Antibody design against the CRISPR-associated protein Cse2/CasB

The target is the type I-E CRISPR-associated protein Cse2/CasB from Enterobacterales: MANTADFLVITKDDAKKINDWFDGLQNRHGTPGNGRARRAELRRAKQPPYGVLTCQGYHDLAGKLAARLTQEHHIVALAMFVSVAAHAEKNMLKTSFAAQLGEKQGGDRPFLSPLRFERLQRAQTPEELHRQLFRAVQIRGEAGVNLPSLADGIFLWVEEWQARQENRAPNLHPLRRNAVRWACEYARASQNITPDEPDTTETSTTASDKE

The starting antibody Fv, numbered sequentially along each chain: VH: EVKLEESGGGLVQPGGSMKLSCAASGFNFSLFEMDWVRQSPEKGLEWVAEIDINVGTPAIHYAESVKGRFTVSRDDSKSSVYLQMNSLRAEDTGIYYCSGEDLKYWGQGTLVTVSA VL: QVVLTQSPGIMSASPGEKVTITCSASSSVDRIYWFQQKPGTSPKLWIYSTSNLMSGVPARFRGSGSGTSYSLTISRMEAEDAATYYCQQFLNNIWTFGGGTKLEIK

In silico complex, binder last:
Amino acid sequence: MANTADFLVITKDDAKKINDWFDGLQNRHGTPGNGRARRAELRRAKQPPYGVLTCQGYHDLAGKLAARLTQEHHIVALAMFVSVAAHAEKNMLKTSFAAQLGEKQGGDRPFLSPLRFERLQRAQTPEELHRQLFRAVQIRGEAGVNLPSLADGIFLWVEEWQARQENRAPNLHPLRRNAVRWACEYARASQNITPDEPDTTETSTTASDKE
Amino acid sequence: EVKLEESGGGLVQPGGSMKLSCAASGFNFSLFEMDWVRQSPEKGLEWVAEIDINVGTPAIHYAESVKGRFTVSRDDSKSSVYLQMNSLRAEDTGIYYCSGEDLKYWGQGTLVTVSA
Amino acid sequence: QVVLTQSPGIMSASPGEKVTITCSASSSVDRIYWFQQKPGTSPKLWIYSTSNLMSGVPARFRGSGSGTSYSLTISRMEAEDAATYYCQQFLNNIWTFGGGTKLEIK
């Protein structure tokens, strides 16, 4: 775990494509096209997370990702990621998504309270997970979220959910399962900030060290 | 400043109906679940119902003691949560609180008395 | 379904005395929350996730425990600590409260 790869399901190339796709939705760096209109369409899609399947913003990303991530069994994960990501304000890459939920917000409380993190971890259906992730992204607000890290977690979660539906054992070693990874990252972030002092990037760096 | 204000309580006969309301302000209501919790001298605090956020179909959960008789709902445009109580029984008597953000915020409560 | 049993139901303590209130779960739980309630007021979340004090809670309060056994401790009782304390847990989308412990000042 301490020296694990950055991702368990997506590749670094997939991560770059996710980053470029999101920048395009925000019209960053003078990118031509209808990025803001794409983002608006995604945000108003009905019946989340599945409504994005008819949106051009979804198909733009699906067309860029590795073919294995756009297969029928990954459609739920990709739709969920796109639906949630359209509500993110910023792609913040310094710490993992789960660590970001544990970071302190103005004192002694993490962005996502331990009880809310527990609810996220106990989601049993894609619709329930989507609801919890939507809340988490909105609570982060302007602080932003790590979109490739979020995507990797969603793909892994959906794969594990499908295994349960099919009565199969999960594919990965127990320490590499999504719930364990998210719990470890959240706990490290939430335990490393001194309660009554202004936070610094050194605290965040210490929390993300691989040892 | 967070404020939750319950209303709609009063005296009702067994078998009757009543609707409670809770108006919220001072926090991002649409991002948090809302709960009803009641209190009586005999049973202390008892959770009644929860309604989660409006993303797709909101998740709703009830205590077994009220399932089928009570209905919780929310209106995010009014920052309000409601509890429709039907087929009321004497054991439903108590102070009804609305609460939010994992029971962090509480209103002052509204008294419901079910008595012949 | 988890049942929380608090002990004692009622207790008194003199100023300066150490107070311990217990909360036993019928099956293992991950964490317990504690609420303080004074007469005529709404409950207040006091301790979250077993051991974390809410903002404004005096440092003399401590929460601890794991599995089926949890406690709230006041290292040195003060008059303002007289209240009813409830433990609480959340599992399978159900909130459950303990029966309460009424703490009185002698």

All structures and changes in binding described here are computed predictions, and none has been confirmed by measurement.

Step 1. Heavy-chain P58 in CDR-H2 has no lasting contact with the target, and light-chain N93 in CDR-L3 only grazes target E128. What does heavy-chain P58A/light-chain N93F do? Prediction: binding improves, and this design becomes the template, the best so far on which new swaps are made. A58 stays clear of the target, while F93 rests against E128. Heavy-chain E33 and D52 gain salt bridges to target R135 and R119, respectively. A broader contact or a more flexible loop could be responsible, but the swaps cannot be credited separately.

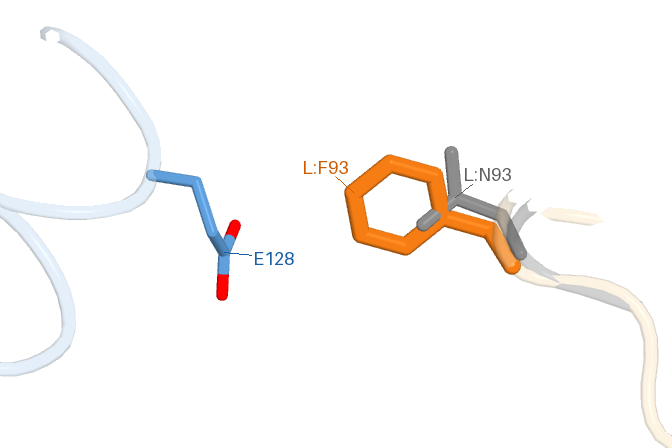
Light-chain N93F near target E128, with the old binder overlaid on the new pose, the old side chain gray, the new one orange and target residues blue. Throughout, dashed lines are the polar contacts of just the one model drawn; the text follows the consensus of the predictions, so the two can differ.

Step 2. Heavy-chain L31 in CDR-H1 lies against target Q138 and hydrogen-bonds through its backbone to target R135. How does the aromatic swap L31Y fare? Prediction: it is a far poorer binder, and the template stays. The variant cannot be placed reliably on the target. Perhaps the ring is too large for this spot, though there are no contacts to check that against.

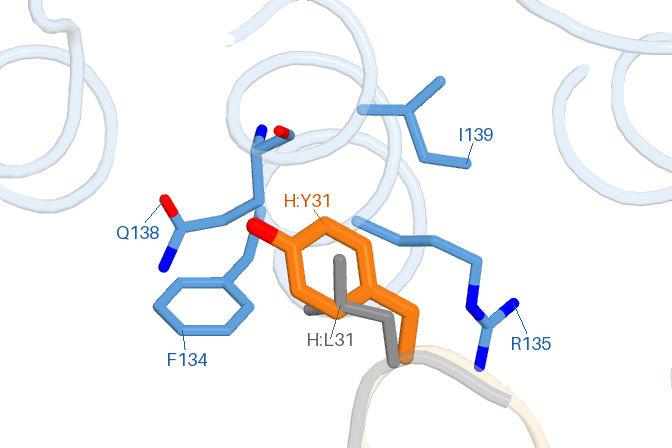
Heavy-chain L31Y, overlaid on the earlier pose, with target F134, R135, Q138 and I139.

Step 3. Heavy-chain I53 in CDR-H2 nestles against target R131, F134 and R135, with a backbone hydrogen bond to R131. What happens when I53E brings an acid to these arginines? Prediction: the complex is greatly destabilized, so the swap is dropped. No dependable pose emerges. Arginine has a hydrocarbon stem as well as a charged tip, and those stems, together with F134, probably suit isoleucine's compact, nonpolar shape.

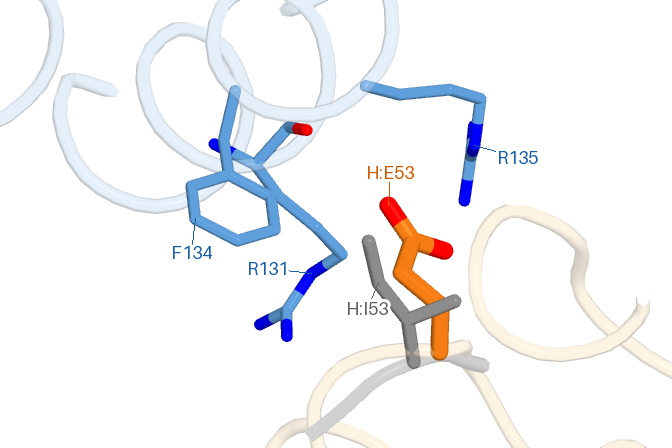
Heavy-chain I53E, overlaid on the earlier pose, with target R131, F134 and R135.

Step 4. Heavy-chain D102 in CDR-H3 forms salt bridges with target R116 and R119. What follows from removing its charge with D102Q? Prediction: the complex is stabilized, and this is the new template. The pose shifts and Q102 lies along R119, while heavy-chain E33 and E101 lose close packing with R119 and R116, respectively. These contacts do not explain the gain. Possibly a neutral amide eases repulsion among the binder's clustered acids.

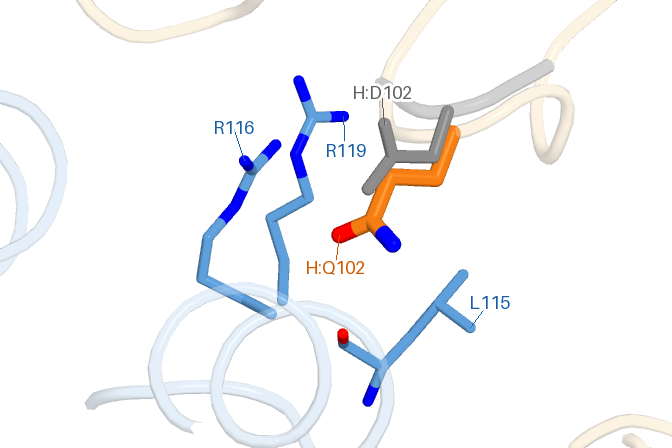
Heavy-chain D102Q with target L115, R116 and R119.

Step 5. Heavy-chain D52 in CDR-H2 pairs with the charges of target R119 and R135 and touches R131. Light-chain Y48, a framework residue, covers target P114 and L115. How does heavy-chain D52W/light-chain Y48V turn out? Prediction: binding is severely impaired, and neither swap is kept. The antibody adopts a different pose, with W52 against target H173, P174 and L175, hydrogen-bonded to H173, and V48 brushing target F7. Tryptophan may not fit among the original arginines, although this step cannot isolate its effect.

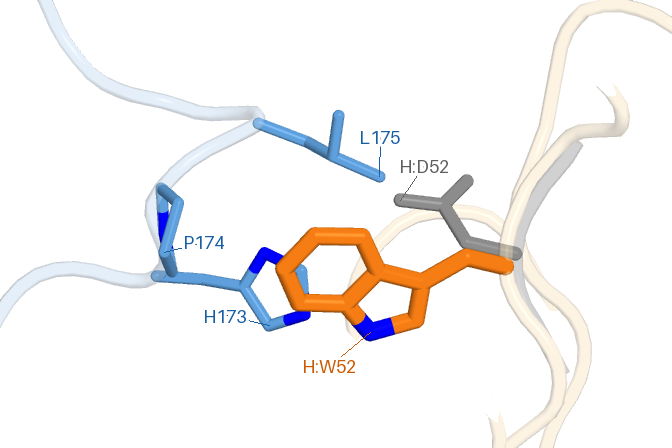
Heavy-chain D52W with target H173, P174 and L175, the old binder overlaid on the new pose.

Step 6. Heavy-chain K104 in CDR-H3 makes only glancing contact with target L115. What comes of the nonpolar swap K104L? Prediction: binding is essentially unchanged, and the template stands. Leucine is just as marginal a neighbor to L115, probably too distant to bury much surface. Elsewhere, heavy-chain Q102 gains a hydrogen bond to target R119 as heavy-chain D52 loses its salt bridge there.

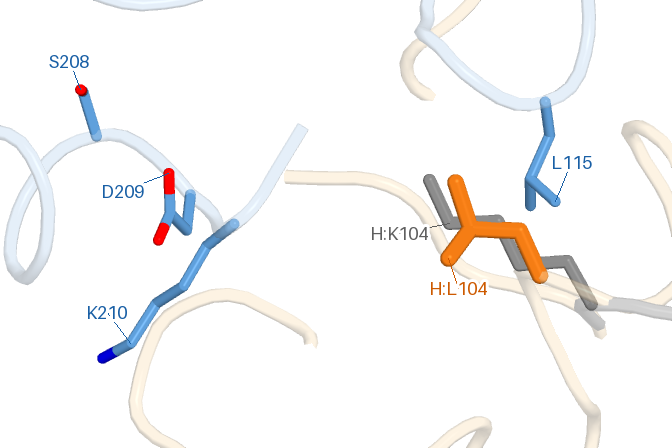
Heavy-chain K104L with target L115, S208, D209 and K210.

Step 7. Light-chain Y48 sits against target P114 and L115. What is the effect of removing its hydroxyl with Y48F? Prediction: the complex is about as stable as before, so tyrosine remains. F48 touches the same residues in a shifted pose, where heavy-chain Q102 hydrogen-bonds to target R116 and light-chain R31 meets target R122. The hydroxyl appears dispensable.

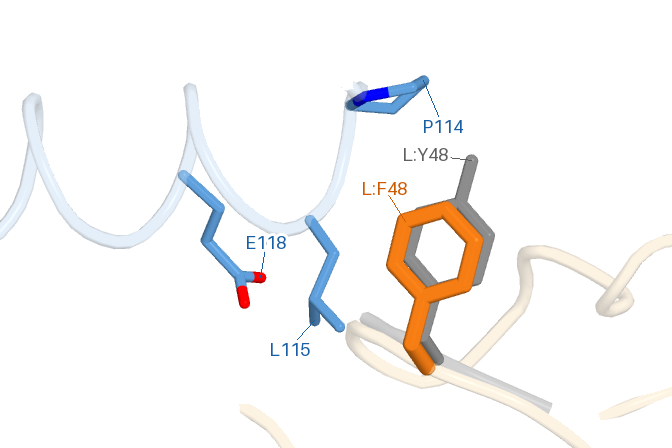
Light-chain Y48F with target P114, L115 and E118.

Step 8. Heavy-chain G26 in CDR-H1 makes no persistent contact with the target. What does G26L do? Prediction: it is a better binder and takes over as the template. L26 does not engage the target either. However, the backbone of heavy-chain L31 gains a hydrogen bond to target R116, heavy-chain D52 gains one to target Q132, and heavy-chain E101 settles against R116. Heavy-chain E33 loses a salt bridge to target R119. The benefit seems indirect, perhaps because replacing flexible glycine alters how the loop sits.

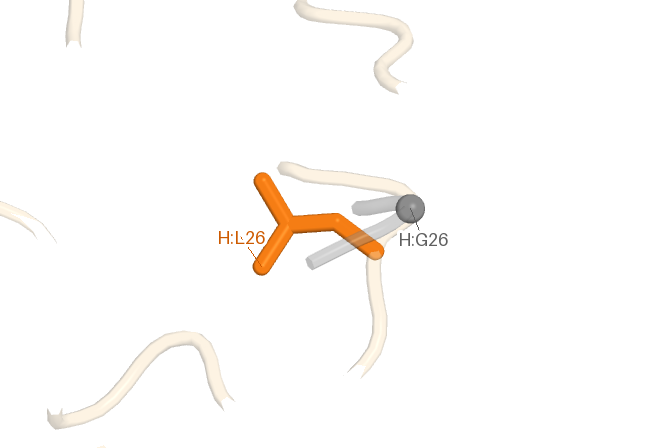
Heavy-chain G26L, with no target residue near enough to be drawn.

Step 9. Heavy-chain I53 contacts target R131, F134 and R135, and light-chain Y48 contacts target P114 and L115. What if both grow, in heavy-chain I53Y/light-chain Y48W? Prediction: the complex is strongly destabilized, and the template is retained. In a shifted pose W48 keeps its partners, but Y53 holds only F134. Heavy-chain D52 lets go of target R119 and Q132, and heavy-chain V55 of target H130. Since the losses cluster in CDR-H2, a poor fit of Y53 is the likelier cause, though unproven.

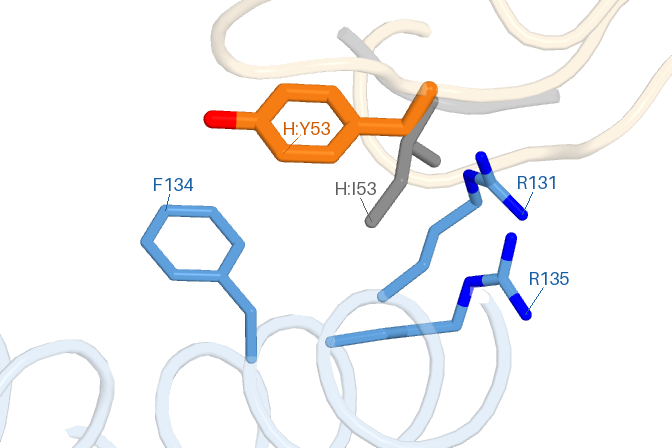
Heavy-chain I53Y with target R131, F134 and R135.

Step 10. Heavy-chain L31 now hydrogen-bonds through its backbone to target R116 and R135 and still touches Q138. How does an acid do here, in L31D? Prediction: binding is greatly impaired, and leucine stays. The backbone bonds survive, D31 touches target I139 instead of Q138, and light-chain Y33 gains contact with target E118. Aspartate finds no salt bridge, so it may pay for shedding water with little return. Taken with step 2, this suggests a need for a nonpolar side chain of moderate size.

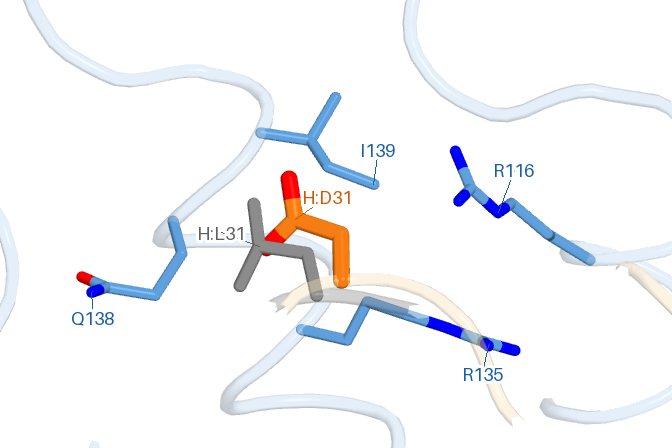
Heavy-chain L31D with target R116, R135, Q138 and I139.

Step 11. Heavy-chain D52 has salt bridges to target R119 and R135, a hydrogen bond to Q132 and contact with R131. What happens with the small, neutral swap D52T? Prediction: binding hardly changes, and the template carries on. The pose shifts and T52 hydrogen-bonds to R131, while heavy-chain T57 and A59 lose contact with that residue. Heavy-chain E33 picks up a salt bridge to R119, which may compensate. A small polar side chain seems sufficient at 52, even without charge.

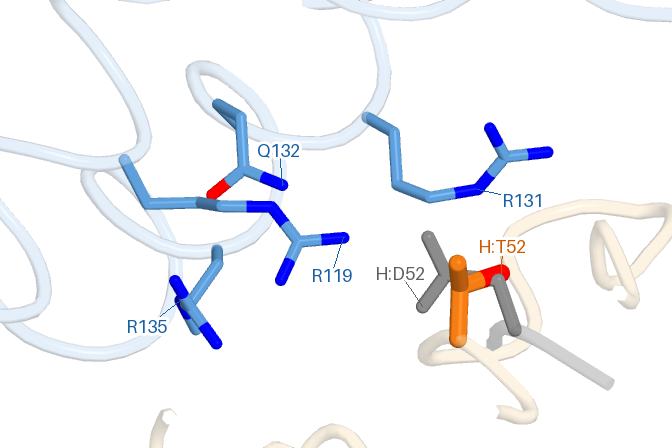
Heavy-chain D52T with target R119, R131, Q132 and R135.

Step 12. Heavy-chain V55 in CDR-H2 touches target H130, R131 and F134. Light-chain F90 in CDR-L3 leans on target R122 and hydrogen-bonds to it through the backbone. What does heavy-chain V55F/light-chain F90D bring? Prediction: it is a poorer binder and is set aside. D90 forms a salt bridge with R122. F55 reaches target P48 but leaves R131, and heavy-chain I53 and T57 lose their hydrogen bonds to R131. The new charge pair may not repay the disturbed loop or the lost ring at 90; either swap could be responsible.

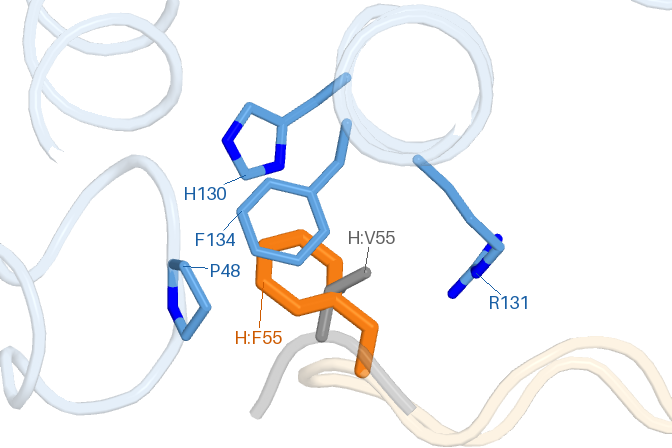
Heavy-chain V55F with target P48, H130, R131 and F134.

Step 13. Light-chain Y48 still covers target P114 and L115. What happens when Y48A removes the whole ring? Prediction: the complex is neither stabilized nor destabilized appreciably, and the template is unchanged. A48 only skims L115, so the ring's packing apparently contributes little. That makes heavy-chain D52W the stronger suspect in step 5.

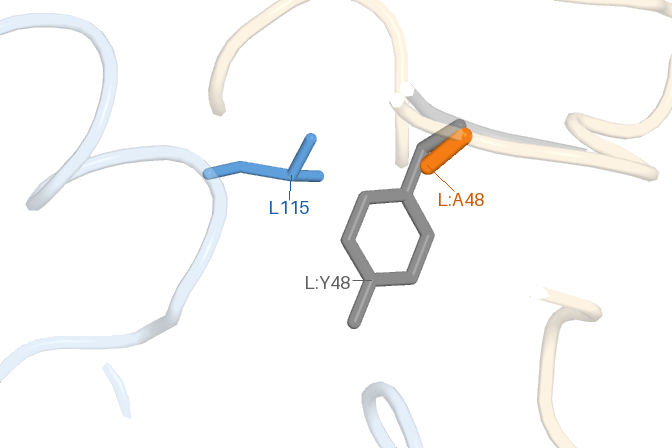
Light-chain Y48A with target L115, the old binder overlaid on the new pose.

Step 14. And what of a positive charge at the same spot beside target P114 and L115, with light-chain Y48R? Prediction: binding again stays about level, so the swap is not adopted. R48 keeps both contacts and adds a salt bridge to target E118, while light-chain F90 gains contact with target R119. The new charge pair may be worth little more than the interactions with water it replaces.

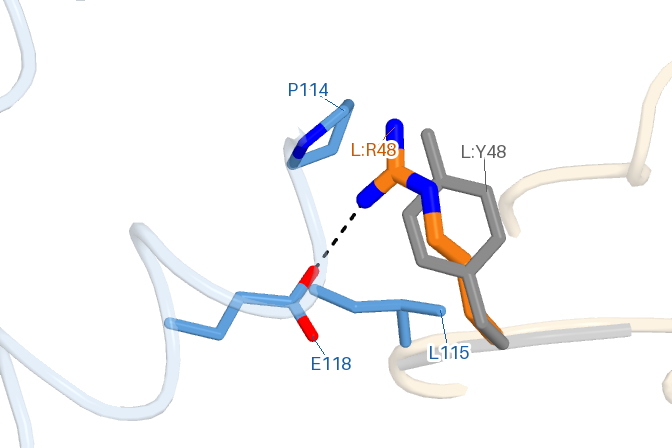
Light-chain Y48R with target P114, L115 and E118.

Step 15. Heavy-chain L31 touches target Q138, its backbone bonded to R116 and R135. Heavy-chain E101 in CDR-H3 hydrogen-bonds to target S113 and rests on R116. How does L31R/E101Q fare? Prediction: it is a much poorer binder, and both swaps are discarded. No trustworthy pose is found. Together they make the binder more positive opposite an arginine-rich surface, which may cause repulsion. Losing L31 has proved costly on its own, so E101Q cannot be judged.

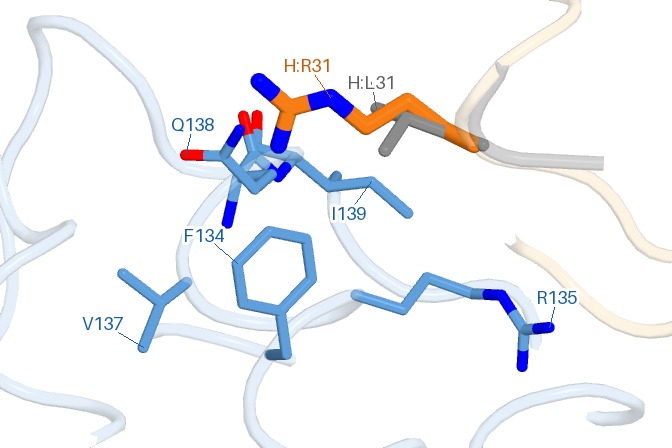
Heavy-chain L31R, overlaid on the earlier pose, with target F134, R135, V137, Q138 and I139.

Step 16. Heavy-chain D52 engages target R119, R131, Q132 and R135, while heavy-chain Q102 touches target L115 and R119 and hydrogen-bonds to the latter. What results from relocating the acid with D52F/Q102E? Prediction: the complex is sharply destabilized, and the template holds. The pose shifts, with F52 against R131, F134 and R135, and E102 forming salt bridges to target R119, R122 and R135. Yet heavy-chain L31 and I53 lose their backbone bonds to target R116 and R131, respectively, and heavy-chain E50 loses its salt bridge to R119. Bulk at 52 and charge at 102 are both plausible causes.

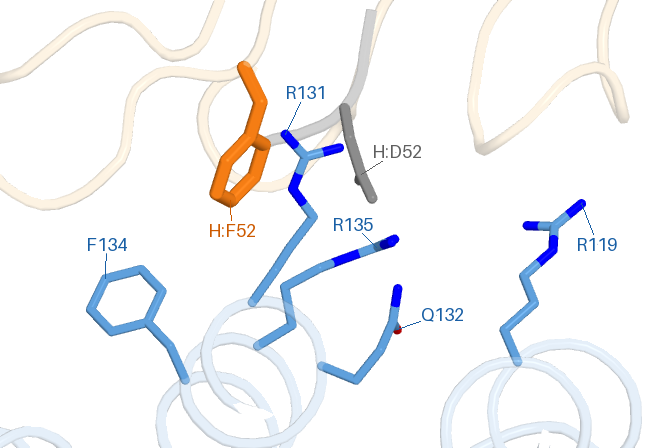
Heavy-chain D52F with target R119, R131, Q132, F134 and R135.

The best design is the template from step 8, carrying heavy-chain G26L/P58A/D102Q and light-chain N93F. It is a far better predicted binder than the start, and its interface is modelled with confidence.

Its sequence: VH: EVKLEESGGGLVQPGGSMKLSCAASLFNFSLFEMDWVRQSPEKGLEWVAEIDINVGTAAIHYAESVKGRFTVSRDDSKSSVYLQMNSLRAEDTGIYYCSGEQLKYWGQGTLVTVSA VL: QVVLTQSPGIMSASPGEKVTITCSASSSVDRIYWFQQKPGTSPKLWIYSTSNLMSGVPARFRGSGSGTSYSLTISRMEAEDAATYYCQQFLNFIWTFGGGTKLEIK

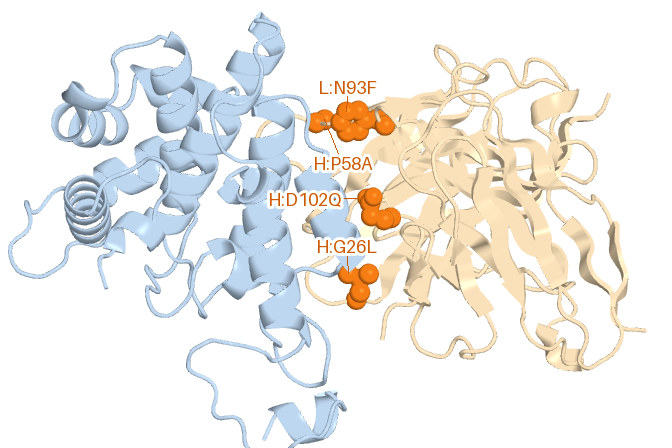
The whole final complex, with the target pale blue, the binder pale orange and side chains that differ from the start as orange spheres.

What does this target want from a binder? The predictions favor a close fit to its arginine-rich helical surface around R116, R119, R131 and R135. Heavy-chain L31 and I53 appear central, each combining a medium-sized aliphatic side chain with backbone hydrogen bonds. Heavy-chain E33, E50 and D52 supply opposing charge, although threonine also serves at 52. Neutral glutamine is preferred to aspartate at heavy-chain 102, and leucine to glycine at heavy-chain 26, away from the interface. Heavy-chain V55 against target F134, light-chain F90 against target R122 and light-chain F93 against target E128 extend the contact, though none is tested alone. Light-chain 48 accepts small, aromatic or basic side chains, and heavy-chain 104 accepts lysine or leucine.

The predictions argue against charged or aromatic replacements at heavy-chain 31 and 53 and, on evidence from paired swaps only, against large rings at heavy-chain 52 and 55. They also caution against adding salt bridges for their own sake, since keeping CDR-H1 and CDR-H2 well seated appears to matter more.